A methionine sits just after a cysteine and a proline in a loop of this target, a TonB C-terminal domain-containing protein from an unclassified Sphingomonas. Nearby lie other loops and strands bearing small hydrophobic and polar side chains. The binder is a nanobody of 116 residues. All structures here are computed, and every change in binding is a prediction rather than a measurement.

Target: MICSMIAPALLAAACAELPPQPVTAGVRLHHWTRTGPLRLRADKVVEDSRCPMNARCIHAGRAIVRVTIRDGRKPRSLDLTLGEPARVGGWTVTLVAVSPEKMAGQQRPPAPYRFAFQVSR

Starting binder: EVQLVESGGGLVQAGGSLRLSCAASGSLSNVVSMGWYRQAPGKQRVVVASIFFYDITDYSNSVKGRFTISRDNAKNTVYLQMNSLKPEDTAVYYCWLKKIDGAFYWGQGTQVTVSS

Predicted structure:
């Protein structure tokens, strides 16, 4: 399979270099953005049960974001789970980052959500 | 196992600069992000900078424009360049690393003290 996702540096993994894949970061809720051939809007954070950075959890948890995707046709709504590729109209769409990271013991959310999406064939 | 070792902390006058380093070793597969958080005495921990795949970065509003996170993949090292330091930046700075399965690792931290 393909190398570690942190900086496909490939030093330890000896992986083949993949073609560049469109990635758009810093996407905010309710804003349209373009990633490769698709336009995406993050509509809602359906779940954010990720393990807080300052805790050890039995389960990793997950983040699920509802998105609307448009490829020049009818908009489609679907839920993307962080790190899990999803097929949309001949394309693979992956939610690859959700920030900020969670911290246990915080009284207020530290900042508005931002997302990164990758689109590949 | 992952080990993270922070360095580069110290005492600096307001307006000054410091560069923190975080060397990662051990099992470095399936890493999804790295970054820095800080904790000042009596305050909550705050994530200040994160770096993801393809060098996608994110910053807290309090440091945006002043701090820059970067990495050297050949050395498995992440840096935090801190410019225009303020007394409010005084804290212990911790490097962290997150894997796809949700595991987090962090080091022992490095003290940054900014005098007025």
């Amino acid at each position: 399979m393909i190398c570690s996702m942190i900086a496909p540096a490939l030093l330890a993994a000896a992986c083949a270099e993949l073609p560049p894949q469109p990635v758009t970061a810093g996407v905010r809720l309710h804003h349209w953005t373009r990633t490769g051939p698709l336009r995406l809007r993050a509509d809602k954070v359906v779940e954010d049960s990720r393990c807080p950075m300052n805790a050890r959890c039995i389960h990793a948890g997950r983040a699920i974001v509802r998105v609307t995707i448009r490829d020049g046709r009818k908009p489609r709504s679907l839920d993307l789970t962080l790190g899990e590729p999803a097929r949309v109209g001949g394309w693979t769409v992956t939610l690859v980052a959700v920030s900020p990271e969670k911290m246990a013991g915080q009284q207020r959310p530290p900042a508005p959500y931002r997302f990164a999406f990758q689109v590949s064939r | 196992e992952v080990q993270l070792v922070e360095s580069g902390g110290g005492l600096v006058q307001a307006g000054g600069s410091l560069r923190l380093s975080c060397a990662a070793s051990g099992s470095l597969s399936n890493v999804v992000s790295m970054g820095w958080y800080r904790q000042a005495p009596g305050k909550q921990r705050v994530v200040v900078a994160s770096i993801f795949f393809y060098d996608i970065t994110d910053y807290s509003n309090s440091v945006k424009g002043r701090f820059t996170i970067s990495r050297d993949n050949a050395k498995n090292t992440v840096y935090l360049q801190m410019n225009s330091l303020k007394p409010e930046d005084t804290a212990v700075y911790y490097c962290w690393l997150k894997k796809i399965d949700g595991a987090f690792y962090w080091g022992q931290g490095t003290q940054v003290t900014v005098s007025s």

Numbering runs sequentially along each chain, without an antibody scheme. Every replacement is in the binder, and each mutant is built on and compared with the baseline, the best design so far. The starting binder has no reliably modelled pose.

D58→Y on the binder: predicted binding goes down. This puts an aromatic ring in place of an acid in CDR2, but neither version docks convincingly, so no contact explains the loss.

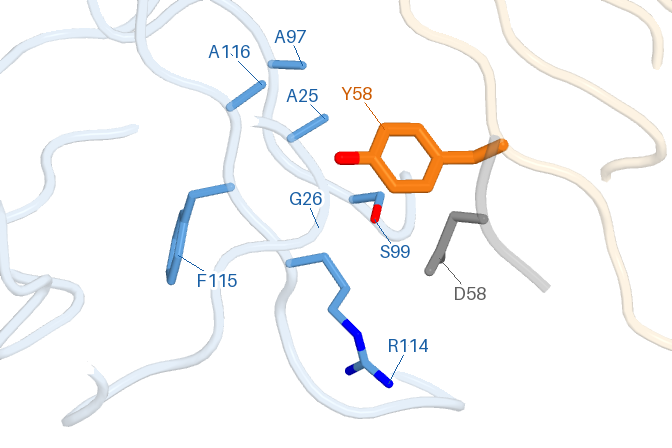
D58→Y near target A97, S99 and R114, with the old side chain gray, the new one orange and target residues blue. These views use one predicted model apiece and draw its polar contacts as dashes; the text goes by what most predictions agree on, which may be fewer bonds.

For F53→N + Y54→R, the computed outcome is negative for binding. Neighboring CDR2 aromatics become polar and charged together, and the complex remains too uncertain to interpret.

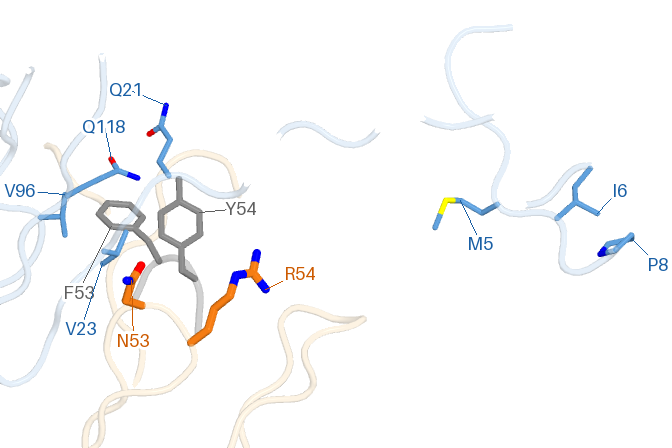
F53→N + Y54→R near target V23, V96 and Q118.

If Y54→D is made, the binder is expected to bind less well. An acid replaces the tyrosine ring, again without a trustworthy pose to show why that matters.

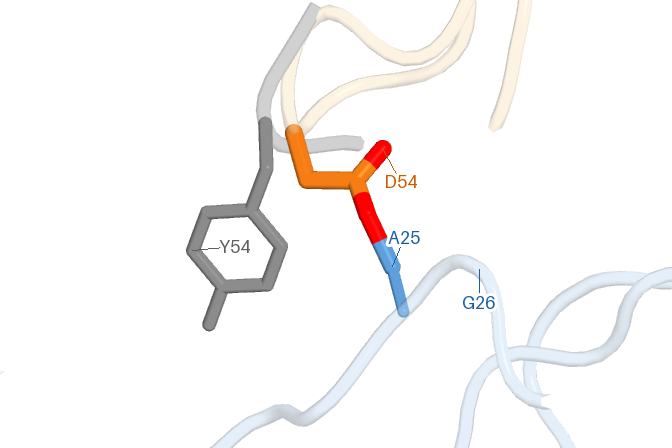
Y54→D near target A25 and G26, with the old binder overlaid on the new pose.

The bottom line on F53→M + F104→I is that predicted binding hardly changes. Phenylalanines in CDR2 and CDR3 give way to other hydrophobic residues, and the placement stays unresolved. The starting sequence remains the baseline.

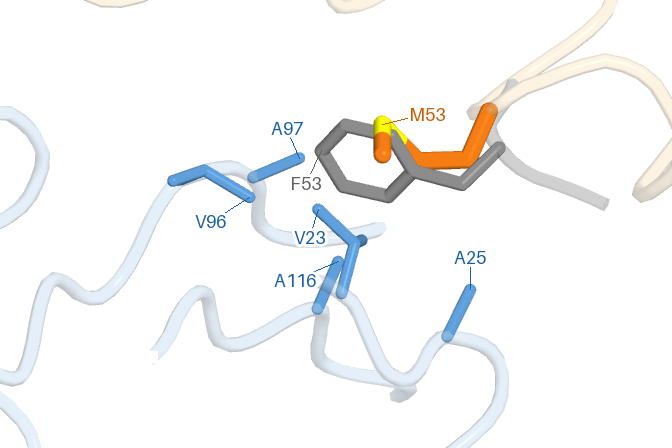
F53→M near target V23, V96 and A97, with the old binder overlaid on the new pose.

The F53→W mutant's predicted affinity rises above the baseline, and the tryptophan is kept. A credible pose now appears, although binder W53 has no consistent contact with the target. Perhaps the larger ring shapes CDR2 so that its neighbors can engage.

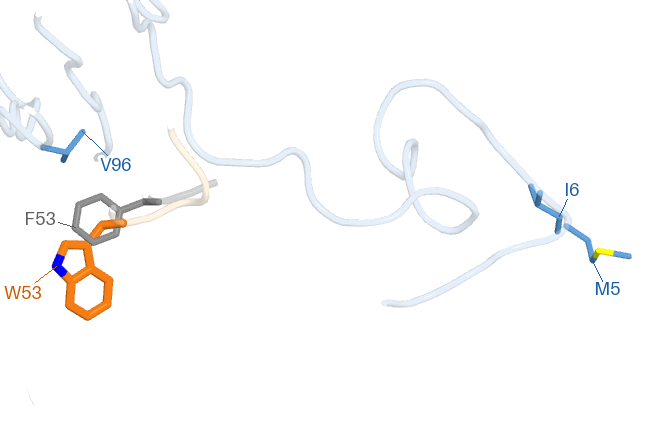
F53→W near target M5, I6 and V96.

With Y54→V + D58→L, modelled binding falls. Binder Y54 only grazes target Q118, whereas binder D58 lies against target S99 and R114, hydrogen bonding to the serine and forming a salt bridge with the arginine. Leucine can do neither, which may explain why the pose dissolves, though the valine could share the blame.

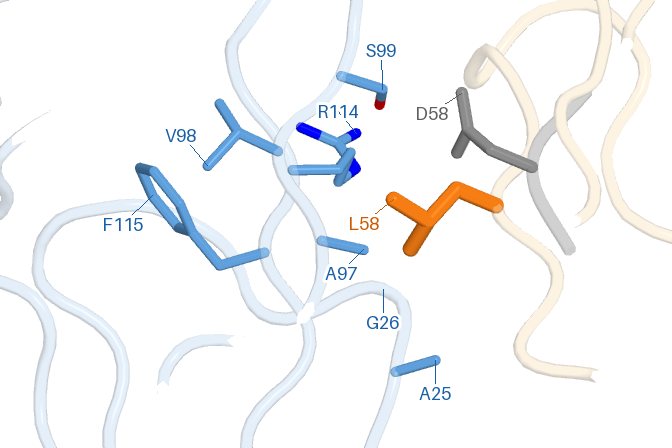
D58→L near target A97, S99 and R114.

K98→R computes as about level with the baseline and is not retained. In CDR3, the lysine forms a salt bridge with target E101. Arginine keeps it, packs against that glutamate and hydrogen bonds to the backbone of target C51, but in a different pose and with no net benefit.

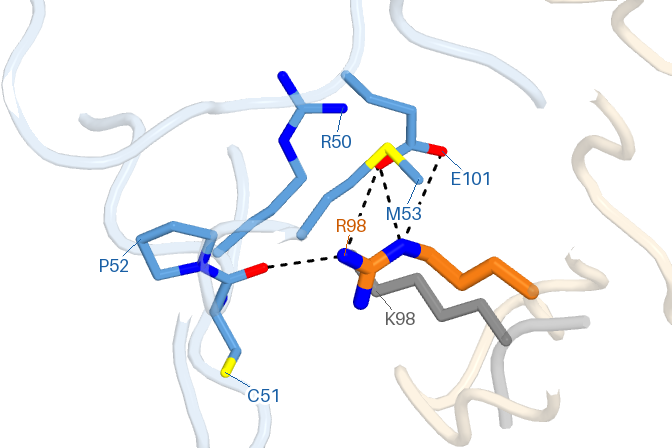
K98→R near target C51, M53 and E101.

Making F52→Y is predicted to strengthen binding, and this mutant becomes the baseline. Both rings rest on target A97, whose small side chain leaves room for a flat aromatic. The added hydroxyl has no evident partner in this model, so the contacts leave the gain unexplained.

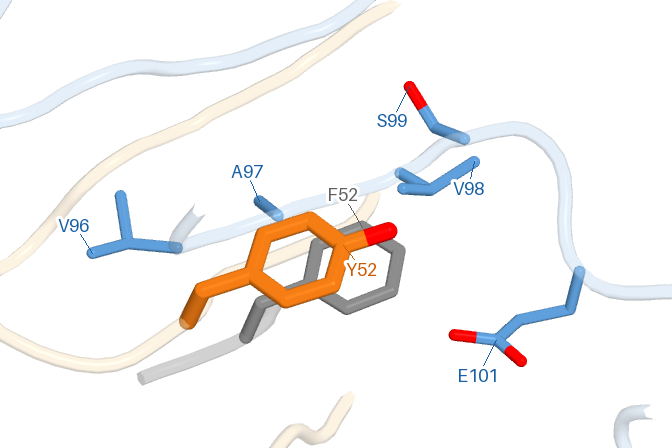
F52→Y near target A97, S99 and E101.

The verdict on D58→N is much poorer predicted binding. The aspartate's hydrogen bond to target S99 and salt bridge with target R114 give way to no dependable pose at all. Asparagine is nearly the same shape but neutral, so the charge seems important in this baseline.

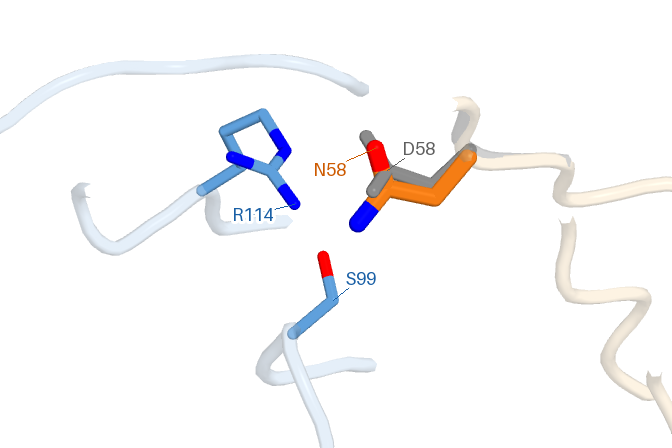
D58→N near target S99 and R114, with the mutant overlaid on the earlier pose.

The F104→M mutant's computed affinity sinks below the baseline. The CDR3 phenylalanine covers target P52, M53 and E101, while methionine reaches only M53. The pose shifts and binder Y52 gains a hydrogen bond to target E101, apparently too little compensation here.

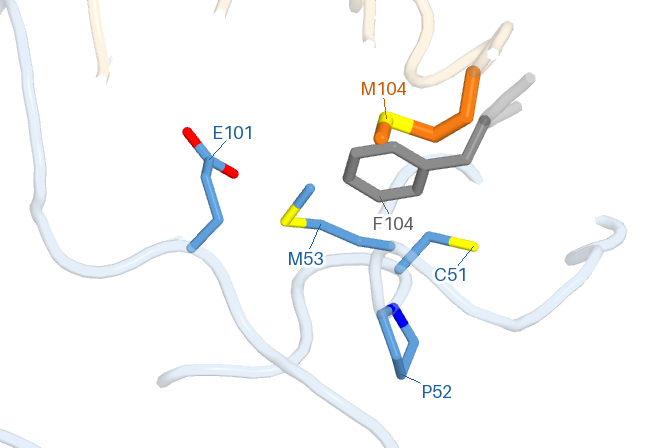
F104→M near target P52, M53 and E101.

Y54→M + D58→Y + K98→R sends predicted binding sharply down. In the baseline, binder Y54 touches target L11 and Q118, D58 pairs with target R114, and K98 pairs with target E101 while sitting near the like charge of target R50. The mutant cannot be placed with confidence. Losing the aspartate is a plausible cause, but it is not isolated.

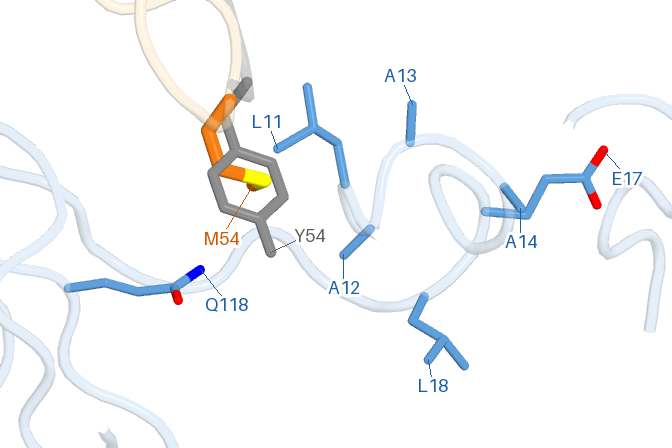
Y54→M near target L11, L18 and Q118.

For D101→S + F104→S, the calculation comes out positive for binding, and both serines are carried forward. Binder D101 has a backbone hydrogen bond with target A60, whereas S101 merely brushes target H59 and A60. Binder S104 keeps only the contact with target M53.

The gains lie elsewhere. As the pose shifts, binder K98 hydrogen bonds to the backbone of target C51, and framework W106 packs on target M53 and hydrogen bonds to its backbone. Smaller CDR3 side chains may let this loop of the target settle closer, though neither replacement can be credited alone.

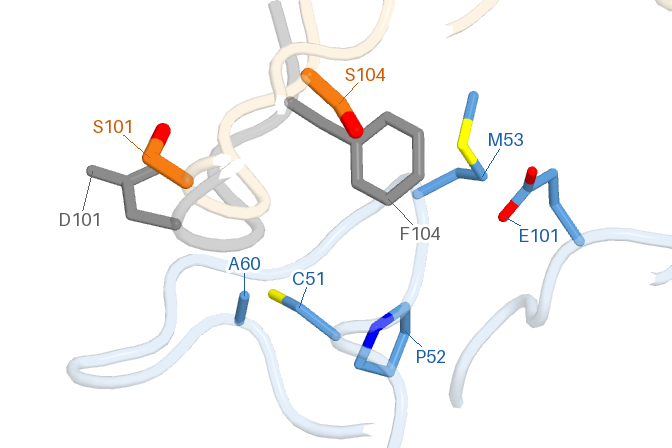
D101→S + F104→S near target P52, M53, A60 and E101.

If D58→Y is made on this baseline, the binder is expected to bind worse. Tyrosine still lies against target S99 and R114, but the salt bridge is gone. The pose survives and binder Y52 picks up a hydrogen bond to target E101, which seems not to repay the lost charge pairing.

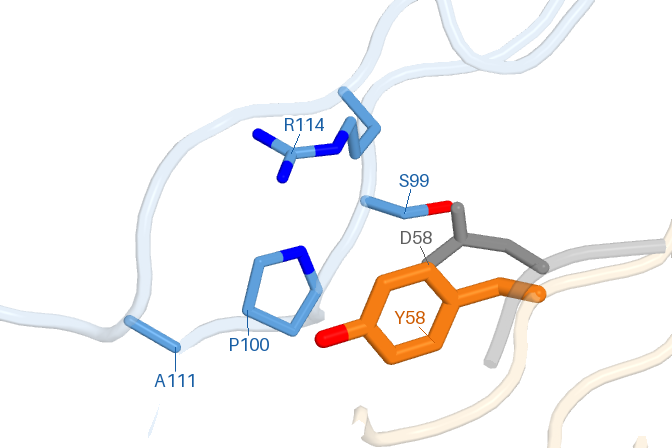
D58→Y near target S99, P100 and R114.

The bottom line on Y54→M + D58→Y + K98→R, now with the serines present, is improved predicted binding, and all three are kept. The pose shifts, and binder position 54 trades target L18 and Q118 for V96, a natural partner for methionine. Binder Y58 gives up the salt bridge but spreads across target S99, P100 and R114. Binder R98 preserves the lysine's bonds to target C51 and E101 and adds packing on target M53. Framework V47 also meets target P100, and binder Y52 hydrogen bonds to target E101.

This same combination was predicted to be very damaging before the CDR3 serines arrived. They may allow a seating in which broader packing outweighs the lost salt bridge.

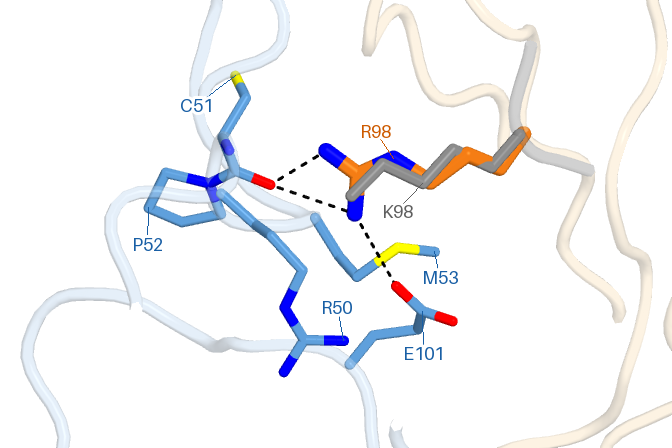
K98→R near target C51, M53 and E101.

The Y52→M + R98→G mutant's predicted affinity drops far below the baseline, and its pose is lost. Binder Y52 rests on target A97 and hydrogen bonds to S99 and E101, while binder R98 engages target C51, M53 and E101. Methionine has no hydroxyl and glycine no side chain, so probably the polar bonds of both CDRs suffer together.

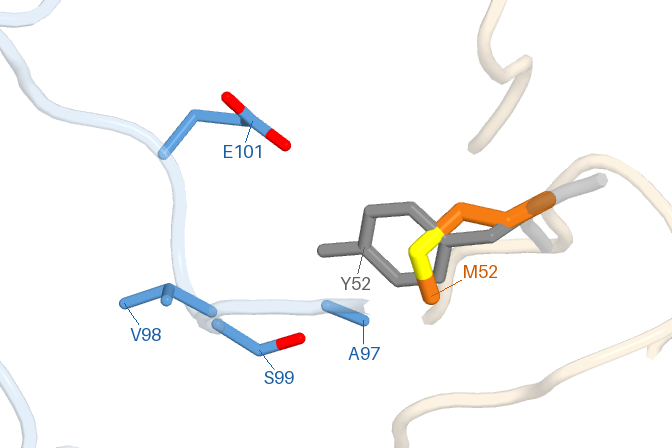
Y52→M near target A97, S99 and E101, with the mutant overlaid on the earlier pose.

With V32→T, modelled binding goes up, giving a new baseline. Neither side chain at this CDR1 position makes lasting contact with the target. Binder S50 gains a hydrogen bond to target E101, while binder R98 loses its salt bridge to it. The effect looks indirect, and that exchange does not clearly account for it.

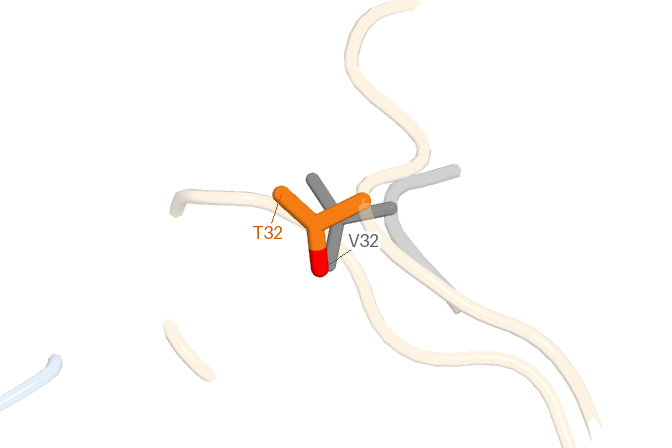
V32→T, with no target residue close enough to be drawn.

M54→I + W96→R computes as strongly negative for binding. Binder M54, by now against target Q118, becomes branched, and binder W96 in CDR3 loses the ring that packs on target M53 and E101. No reliable pose remains. Arginine might seem suited to the glutamate but is probably a poor surface for the methionine, although the isoleucine may also contribute.

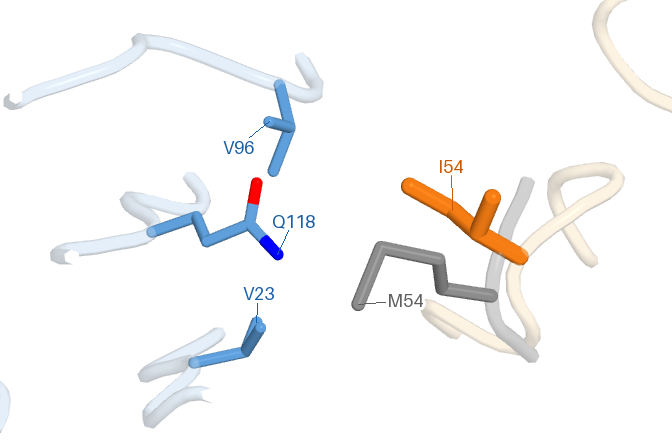
M54→I near target V23, V96 and Q118, with the mutant overlaid on the earlier pose.

Making I56→M is predicted to weaken binding. The CDR2 isoleucine sits among target V23, V96 and A116. Methionine keeps the valines but misses the alanine, and binder M54 loses touch with target Q118. A compact, branched side chain seems to fill this hydrophobic patch better.

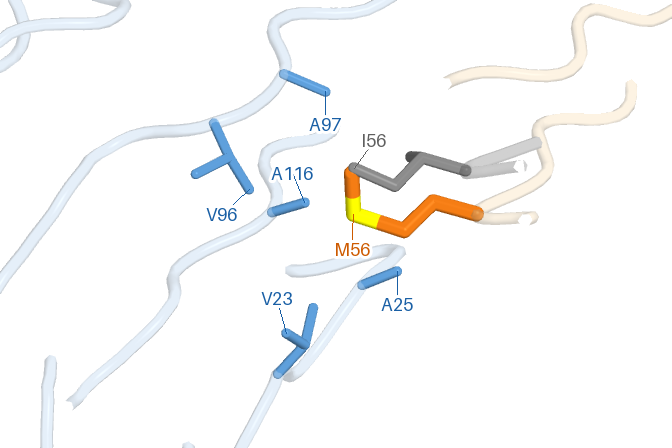
I56→M near target V23, V96 and A116.

The best design overall carries V32→T + F52→Y + F53→W + Y54→M + D58→Y + K98→R + D101→S + F104→S. It is predicted to bind far better than the start, with a confidently modelled interface.

Final binder: EVQLVESGGGLVQAGGSLRLSCAASGSLSNVTSMGWYRQAPGKQRVVVASIYWMDITYYSNSVKGRFTISRDNAKNTVYLQMNSLKPEDTAVYYCWLRKISGASYWGQGTQVTVSS

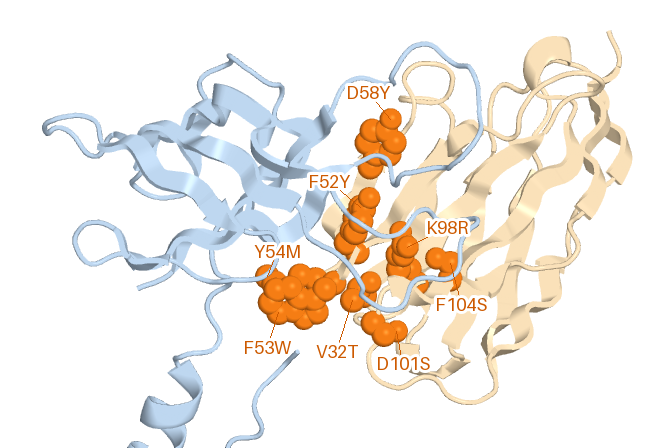
The whole final complex, with the target pale blue, the binder pale orange and side chains that differ from the start as orange spheres.

The predictions favor a binder that surrounds target M53 while covering the neighboring strands. Binder W96, R98, S104 and W106 enclose that methionine, with R98 and W106 also hydrogen bonding to the loop's backbone. Small serines at binder 101 and 104 are favored as a pair, and S101 makes a backbone hydrogen bond with target A60. The framework extends the surface, placing Y37 and W106 on target M103, V47 on target P100, and Q44 at target Q106 and Q107.

On the strands, the models favor branched, hydrophobic I56 against target V23, V96 and A116, and an aromatic Y52 over target A97. The hydroxyls of binder Y52 and S50 suit target E101. Binder W53 and T32 appear to help indirectly. Binder position 58, facing target S99 and R114, does best as an acid unless tyrosine comes with M54, R98 and the CDR3 serines.

The predictions argue against neutralizing position 58 by itself, substituting methionine at 56, stripping Y52 and R98 together, or combining isoleucine at 54 with arginine at 96. They also favor judging each replacement in its current setting, since the same combination can fare very differently once CDR3 changes.